Designing a nanobody against a GH25 family lysozyme

Target, a GH25 family lysozyme sequence from Lactiplantibacillus plantarum: MSLNGFDVASYQAGMNVGEVAGDFVLVKATEGIDYTNPEFNGHAKQTLSAGKKLGVYHFIRNDSDIKQQADYFLTVVKPYIGKAMLVLDFENTTGSTIQNQAGVGLAKQWLDYVYQQTGVRSVLYTGD

Starting binder, a nanobody: EVQLVESGGGLVQAGGSLRLSCVASGILSEDYVMAWYRQPPGNERDWVATINKLSTVYADSVKGRFTVSRDNAKNTLYLQMNSLEPEDTATYYCWDLFDDIWGQGTLVTVSS

Co-folded model of the target and the binder:
């Protein structure tokens, strides 16, 4: 038996994720070193209040320092460490082609660093 | 500590298929991240594919031809290689990303 999931991004402002079908919600937290999803805290709180399982994710970029990206993510998601699954979103986007040999190395750096800082293994997500 | 052993390599004609296995000893974490790499003769290791519980991703050079899967009961990772080309000739390795452990490799030779 598998869990149903739902991915929520900033463009769904005003949406109450507790009313969405499924028992698992994956919420974007950060991207790169300076983007935070403006709906992150609202959607994360709604997810937990609805008794659903929460995942929080960072969208990795190839154009900025990985330690800085990870530190930024951890600062934003600090209230949810231990309460939510930590996820690295390893997908290509405009201006950041990450799904290649160099990108796998960047993903490993991010994953190892977050584990070192939190004691919690993150999940890799690739969009497929 | 996890140990990885690859098998299933061999000589195959271009256009053929081959299935590689990577058997892990010990218990893999539910959060595992495993990968296939290959090392063509005289070259560095190249990334082929990565798999975990939720997802897979492939290098562009193998998309549509190679498929990674896992048999949890046998603690085994598979690489199904179809439509093989001579440039797929390499030693293939599996890799445990979190433990940074490599197998010994299995040689695949694709003849024209």
């Amino acid at each position: 038996m598998s869990l149903n999931g739902f991915d929520v991004a900033s463009y769904q402002a005003g949406m109450n994720v507790g009313e969405v079908a499924g028992d698992f919600v994956l919420v974007k937290a950060t991207e790169g070193i300076d983007y935070t999803n403006p709906e992150f805290n609202g959607h994360a709180k709604q997810t937990l209040s609805a008794g659903k399982k929460l995942g929080v994710y960072h969208f990795i970029r190839n154009d900025s320092d990985i330690k800085q990206q990870a530190d930024y993510f951890l600062t934003v998601v600090k209230p949810y460490i231990g309460k939510a699954m930590l996820v690295l979103d390893f997908e290509n986007t405009t201006g950041s082609t990450i799904q290649n040999q160099a990108g796998v190395g960047l993903a490993k750096q991010w994953l190892d660093y977050v584990y070192q800082q939190t004691g919690v293994r993150s999940v890799l997500y690739t969009g497929d | 500590e996890v140990q990885l052993v690859e098998s299933g390599g061999g000589l195959v004609q271009a256009g053929g298929s081959l299935r590689l296995s990577c058997v892990a000893s010990g218990i893999l974490s539910e959060d595992y991240v495993m990968a296939w790499y290959r090392q063509p003769p005289g070259n560095e290791r190249d990334w082929v594919a990565t798999i975990n519980k939720l997802s897979t991703v492939y290098a562009d050079s193998v998309k549509g031809r190679f498929t990674v899967s896992r048999d949890n009961a046998k603690n085994t990772l598979y690489l199904q290689m179809n439509s093989l080309e001579p440039e797929d000739t390499a030693t293939y390795y599996c890799w445990d990303l979190f433990d940074d452990i490599w197998g010994q490799g299995t040689l695949v030779t694709v003849s024209s």

The site on the target includes a helix bearing Gln101, Val104, Lys108, Leu111 and Asp112, a strand from Val123 to Tyr125, and nearby loop residues such as Arg121 and Thr126. The nanobody meets it with framework residues and its three binding loops, CDR1 to CDR3, and is numbered sequentially rather than by an antibody scheme. All structures and effects on binding here are computed estimates, and none has been measured. Each trial changes the binder and is compared with the best design so far.

1. Problem: Is T50R, in CDR2, predicted to enhance binding? Solution: No, it reduces predicted binding. The binder's Thr50 lightly brushes the target's Val104 and Leu124, whereas the arginine variant cannot be placed reliably. A long, charged side chain probably suits these two hydrocarbon neighbours poorly. Thr50 stays.

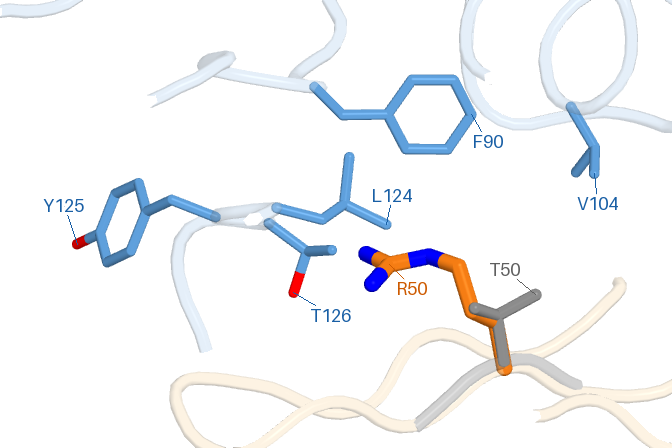
T50R near target Val104 and Leu124, with the designs superimposed, the old side chain gray, the new one orange and target residues blue. These views use one predicted model apiece and draw its polar contacts as dashes; a bond that most other predictions lack is treated as absent in the text.

2. Problem: Indicate whether D31W/N52I raises, lowers or preserves predicted binding. Solution: It lowers it. In CDR1, Asp31 grazes the target's Val123, and in CDR2, Asn52 rests against the target's Leu124 and hydrogen-bonds to its backbone. With two bulkier, nonpolar replacements the pose becomes uncertain. Neither change can be blamed individually, and both are dropped.

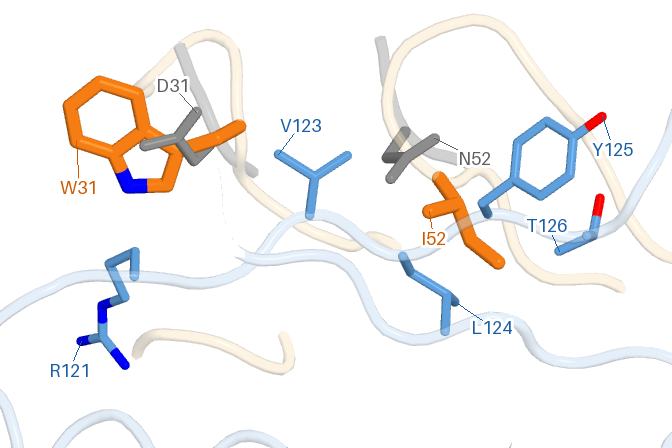
D31W/N52I near target Val123 and Leu124, with the designs superimposed.

3. Problem: Does L54M, in CDR2, render the binder less effective in the model? Solution: No, it is about equally effective. Leu54 lies against the target's Val123, while methionine only skims it. Both side chains are hydrophobic and similar in size, which may explain the indifference. Leu54 remains.

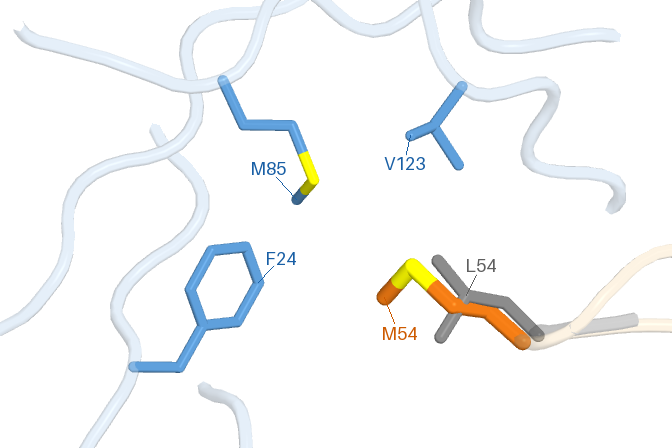
L54M with target Phe24, Met85 and Val123.

4. Problem: Suppose someone swaps in T50Q. Would that be an upgrade for predicted binding? Solution: No, a downgrade. Threonine's light contact with the target's Val104 and Leu124 gives way to an unreliable pose. Glutamine is neutral, so charge alone seems unlikely to be the difficulty here, and its polar amide may be unwelcome too. The change is discarded.

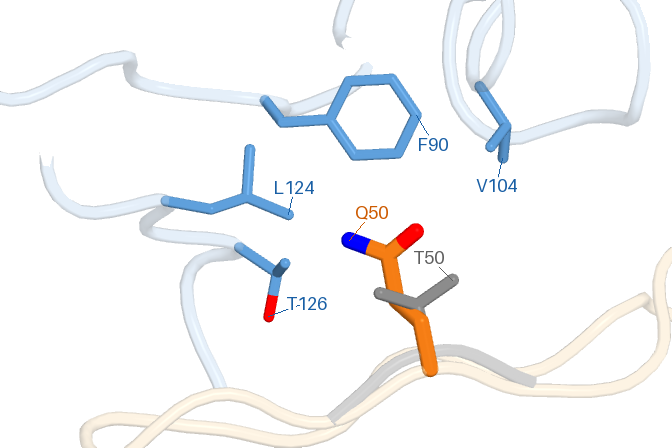
T50Q near target Phe90, Val104 and Leu124, with the designs superimposed.

5. Problem: Is T50I expected to enhance binding? Solution: Yes, it greatly enhances predicted binding. Like threonine, isoleucine only brushes the target's Val104 and Leu124, and the binder's Ser55 even loses a hydrogen bond to the backbone of target Thr126. The contacts therefore do not explain the gain. Plausibly, it helps to keep threonine's branched shape while replacing its hydroxyl with hydrocarbon. T50I becomes part of the best design so far.

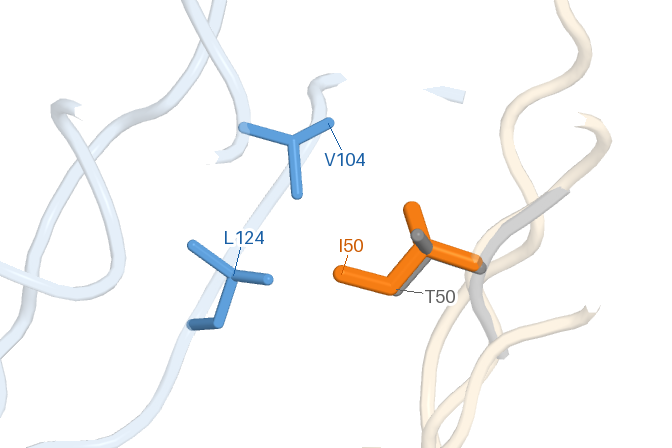
T50I with target Val104 and Leu124, with the designs superimposed.

6. Problem: Indicate whether N52Y raises, lowers or preserves modelled binding. Solution: It lowers it. Tyrosine settles against the target's Val123 and Leu124 but gives up asparagine's hydrogen bond to the Leu124 backbone. The added contact does not pay off, perhaps because a large ring keeps CDR2 from sitting close to the strand. Asn52 stays.

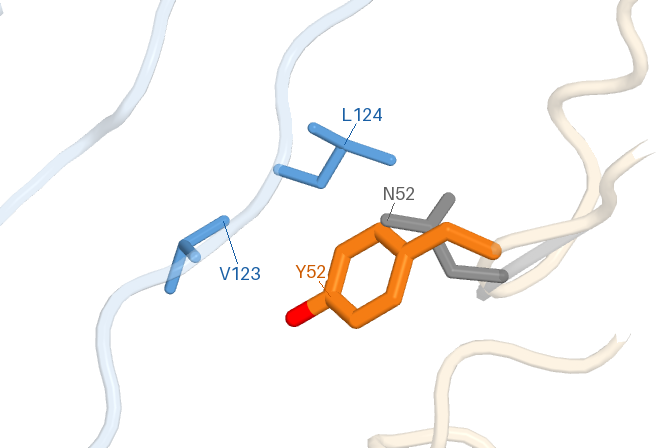
N52Y with target Val123 and Leu124.

7. Problem: Does D100G, in CDR3, render the binder less effective in the prediction? Solution: Yes, far less effective. The binder's Asp100 rests against the target's Lys108, and glycine makes no lasting contact with the target. The change removes a negative charge beside a positive one and may also loosen the loop. It is not kept.

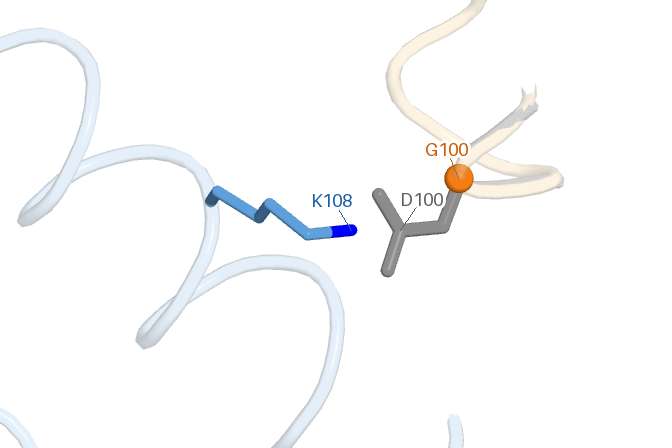
D100G with target Lys108.

8. Problem: Suppose someone swaps in D100A. Would the model call that an upgrade? Solution: No, a large downgrade. In place of aspartate's contact with the target's Lys108, there is no dependable pose at all. Alanine lacks glycine's unusual flexibility, so the likelier shared cause is the loss of the acidic side chain. Asp100 is retained.

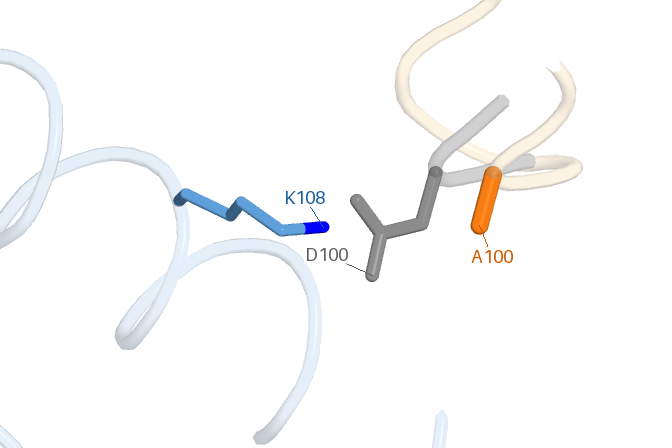
D100A with target Lys108.

9. Problem: Is V33G/L54M, spanning CDR1 and CDR2, predicted to enhance binding? Solution: Yes, it enhances predicted binding. Val33 leans on the target's Leu124, a contact that glycine gives up. Leu54 by now only grazes the target's Val123 and Leu124, whereas Met54 nestles against Leu3, Val123 and Tyr125. The pose shifts: the binder's Asp31 forms a backbone-to-backbone hydrogen bond with Leu124, and its Tyr32 lies against the target's Leu111 and bonds to that residue's backbone. In exchange, CDR3 loses some contacts with the target's Lys108, Leu111 and Arg121. Removing valine may let CDR1 move closer, but V33G is never tried alone, and L54M alone made little difference in an earlier design, so the credit belongs to the pair. Both are carried forward.

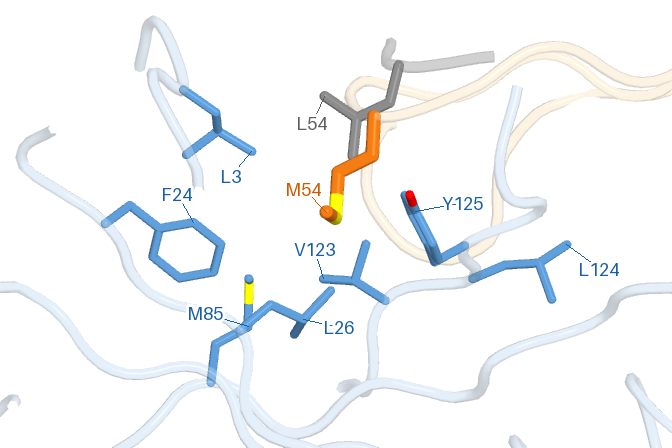
L54M, one of the two changes, with target Leu3, Val123, Leu124 and Tyr125.

10. Problem: Indicate whether N52L raises, lowers or preserves computed binding. Solution: It lowers it sharply. Asn52 hydrogen-bonds to the backbone of target Leu124, which a leucine side chain cannot do, and the variant finds no trustworthy pose. As with tyrosine, nonpolar bulk seems to fit badly beside this stretch of backbone. The change is dropped.

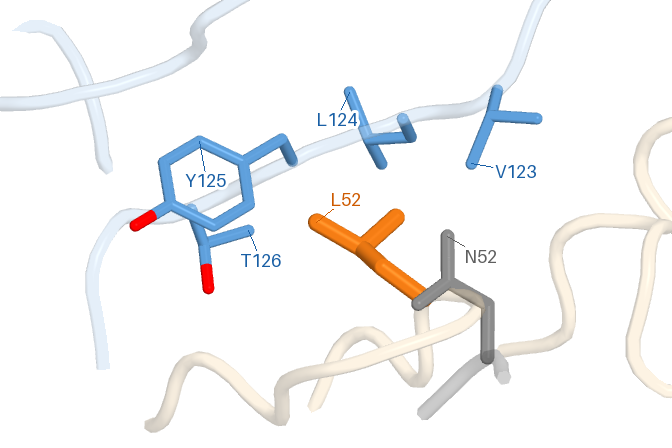
N52L near target Val123, Leu124 and Thr126, with the designs superimposed.

11. Problem: Is I50N expected to render the binder less effective? Solution: Yes, far less effective. In the current pose Ile50 sits snugly against the target's Val104 and Leu124, while the asparagine variant has no clear placement. Asparagine is not much different in size, so its polarity is the probable cause, in line with arginine and glutamine. Ile50 stays.

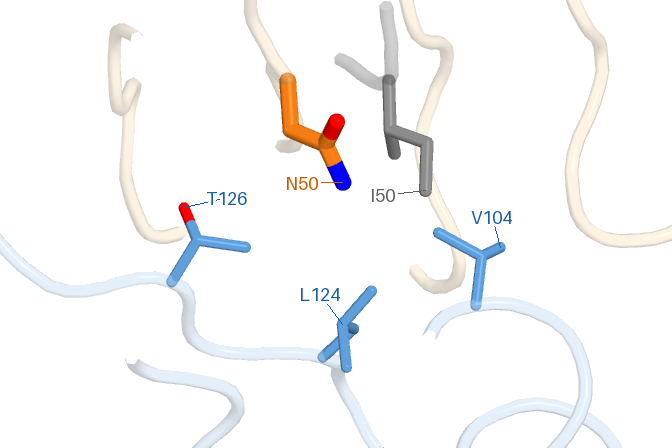
I50N with target Val104, Leu124 and Thr126.

12. Problem: Suppose someone swaps in Y32L/D100M. Would that be an upgrade for modelled binding? Solution: No, a steep downgrade. The binder's Tyr32 rests on the target's Leu111 and hydrogen-bonds to the Asp112 side chain and the backbones of both residues, while its Asp100 meets the target's Lys108. Neither replacement offers the same polar group, and the pose becomes doubtful. Other changes at position 100 are damaging by themselves, so the cost of Y32L is unknown. Neither is kept.

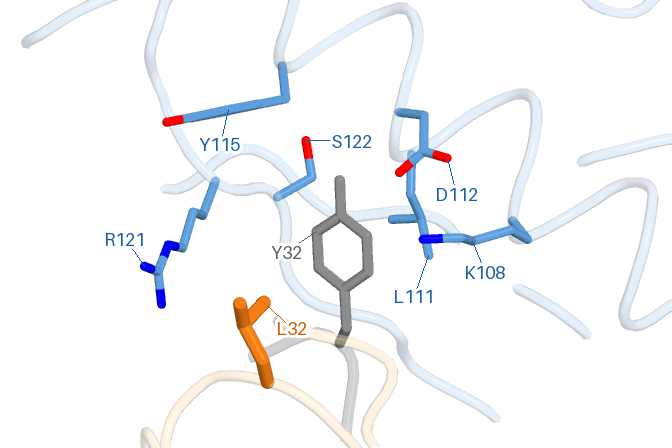
Y32L, one of the two changes, near target Leu111 and Asp112, with the designs superimposed.

13. Problem: Does K53I/L97Q, spanning CDR2 and CDR3, enhance predicted binding? Solution: No, it greatly reduces it. Lys53 lies along the target's Val123, whereas isoleucine only grazes Val123 and Met1. Leu97 makes a backbone hydrogen bond to the target's Lys108, but glutamine bonds to Arg121 and Ser122 instead. The pose shifts, and the binder loses the bonds from Asp31 to Leu124 and from Tyr32 to Leu111. The two changes cannot be judged separately here, and both are set aside.

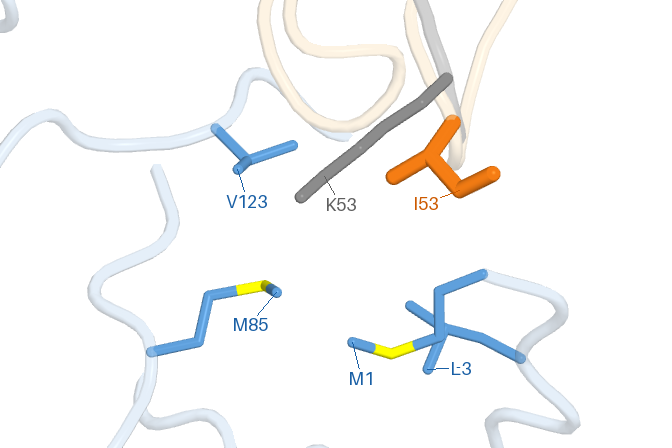
K53I, one of the two changes, with target Met1 and Val123.

14. Problem: Indicate whether L97Y raises, lowers or preserves predicted binding. Solution: It lowers it greatly. Tyr97 presses against the target's Leu111 and Arg121 and hydrogen-bonds to Arg121 and the Ser122 backbone, abandoning leucine's backbone bond to Lys108. Again the pose shifts, breaking the same bonds from the binder's Asp31 and Tyr32. This suggests that drawing position 97 toward Arg121 and Ser122 pulls CDR1 out of a better arrangement. Leu97 remains.

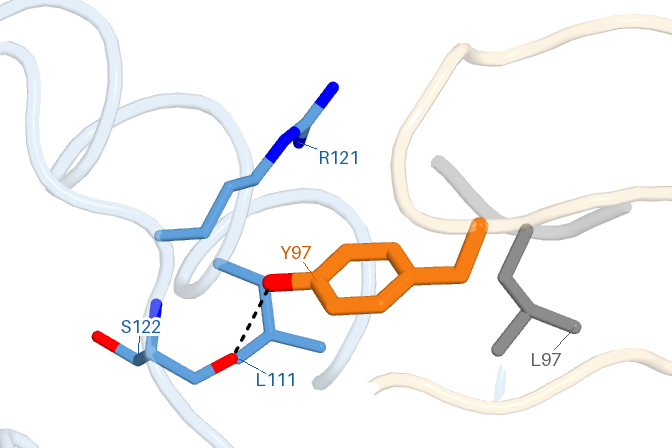
L97Y with target Leu111, Arg121 and Ser122.

15. Problem: Does D31S/T56S render the binder less effective in the model? Solution: No, it is about equally effective. Ser31 keeps aspartate's contact with the target's Val123 and its backbone bond with Leu124, and adds a hydrogen bond to the Ser122 backbone. In CDR2, Thr56 skims the target's Thr126 and Asp128, while Ser56 bonds to Thr126 through its backbone. The binder's Lys53, however, loses its contact with Val123. The extra bonds bring no clear net gain, and the pair is not adopted.

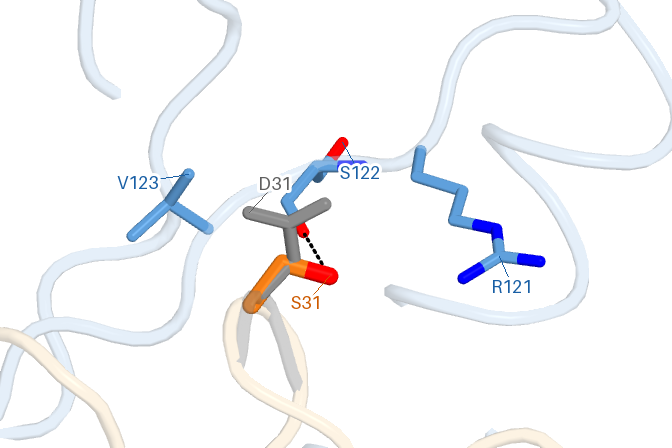
D31S, one of the two changes, with target Arg121, Ser122 and Val123.

16. Problem: Suppose someone swaps in I50M. Would that be an upgrade for computed binding? Solution: No, more of a wash. Isoleucine contacts the target's Val104 and Leu124, while the longer methionine keeps Leu124 and trades Val104 for Phe90. Hydrophobic character seems to matter more here than exact shape. Ile50 is retained.

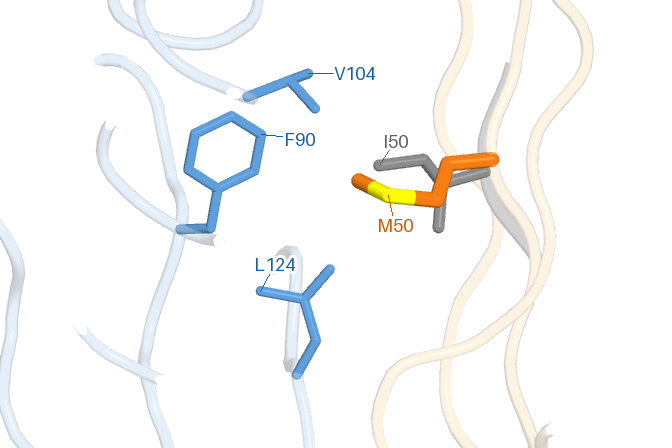
I50M with target Phe90, Val104 and Leu124.

17. Problem: Is N52G predicted to enhance binding? Solution: Yes, it enhances predicted binding. Glycine gives up asparagine's hydrogen bond to the backbone of target Leu124 and only brushes Leu124 and Thr126. However, the binder's neighbouring Lys53 now bonds backbone to backbone with Leu124, and its Tyr32 gains contact with the target's Arg121. Ser55 trades some of its contacts with Thr126 for a bond from its own backbone, and Met54 leaves Val123. Removing the side chain probably lets CDR2 lie directly along the strand, which would also explain why bulky replacements fare badly. N52G is kept.

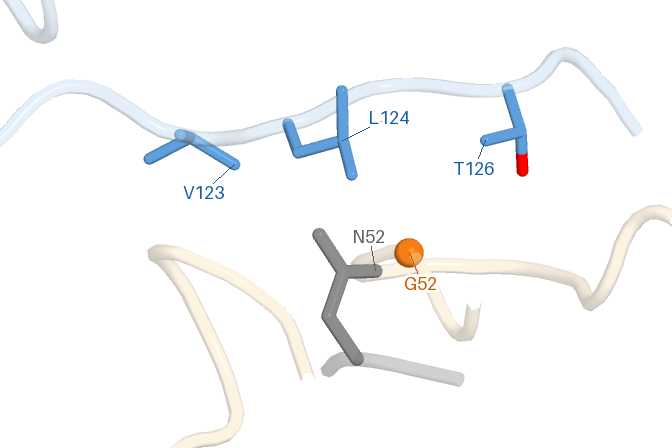
N52G with target Val123, Leu124 and Thr126.

The best design overall carries V33G/T50I/N52G/L54M. It has a confidently modelled interface and is predicted to bind far better than the starting nanobody.

Final binder: EVQLVESGGGLVQAGGSLRLSCVASGILSEDYGMAWYRQPPGNERDWVAIIGKMSTVYADSVKGRFTVSRDNAKNTLYLQMNSLEPEDTATYYCWDLFDDIWGQGTLVTVSS

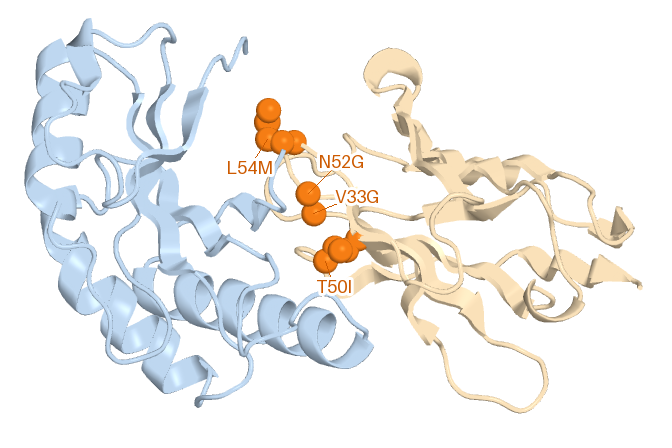
The whole final complex, with the target pale blue, the binder pale orange and the side chains that differ from the start as orange spheres.

Against this target, the predictions favor a binder that lies close along the strand, with the backbones of its residues 31 and 53 bonded to the target's Leu124. They favor a hydrophobic side chain, isoleucine or methionine, at binder position 50 beside that leucine, and glycine at 52. Gly33 and Met54 are supported as a pair, with the methionine resting on the target's Tyr125.

Along the helix, the predictions favor aspartate at binder position 100 and leucine at 97, both by the target's Lys108. Tyr32 supplies a ring and hydrogen bonds at the target's Leu111 and Asp112, though its contribution is not isolated. The binder's Arg45, Trp47, Ser55, Val57, Trp95 and Phe98 also carry the interface but are never varied. The predictions count against polar or charged residues at 50, bulky ones at 52, removal of the acid at 100, and changes at 97 that gain new contacts at the expense of CDR1's hold on the target.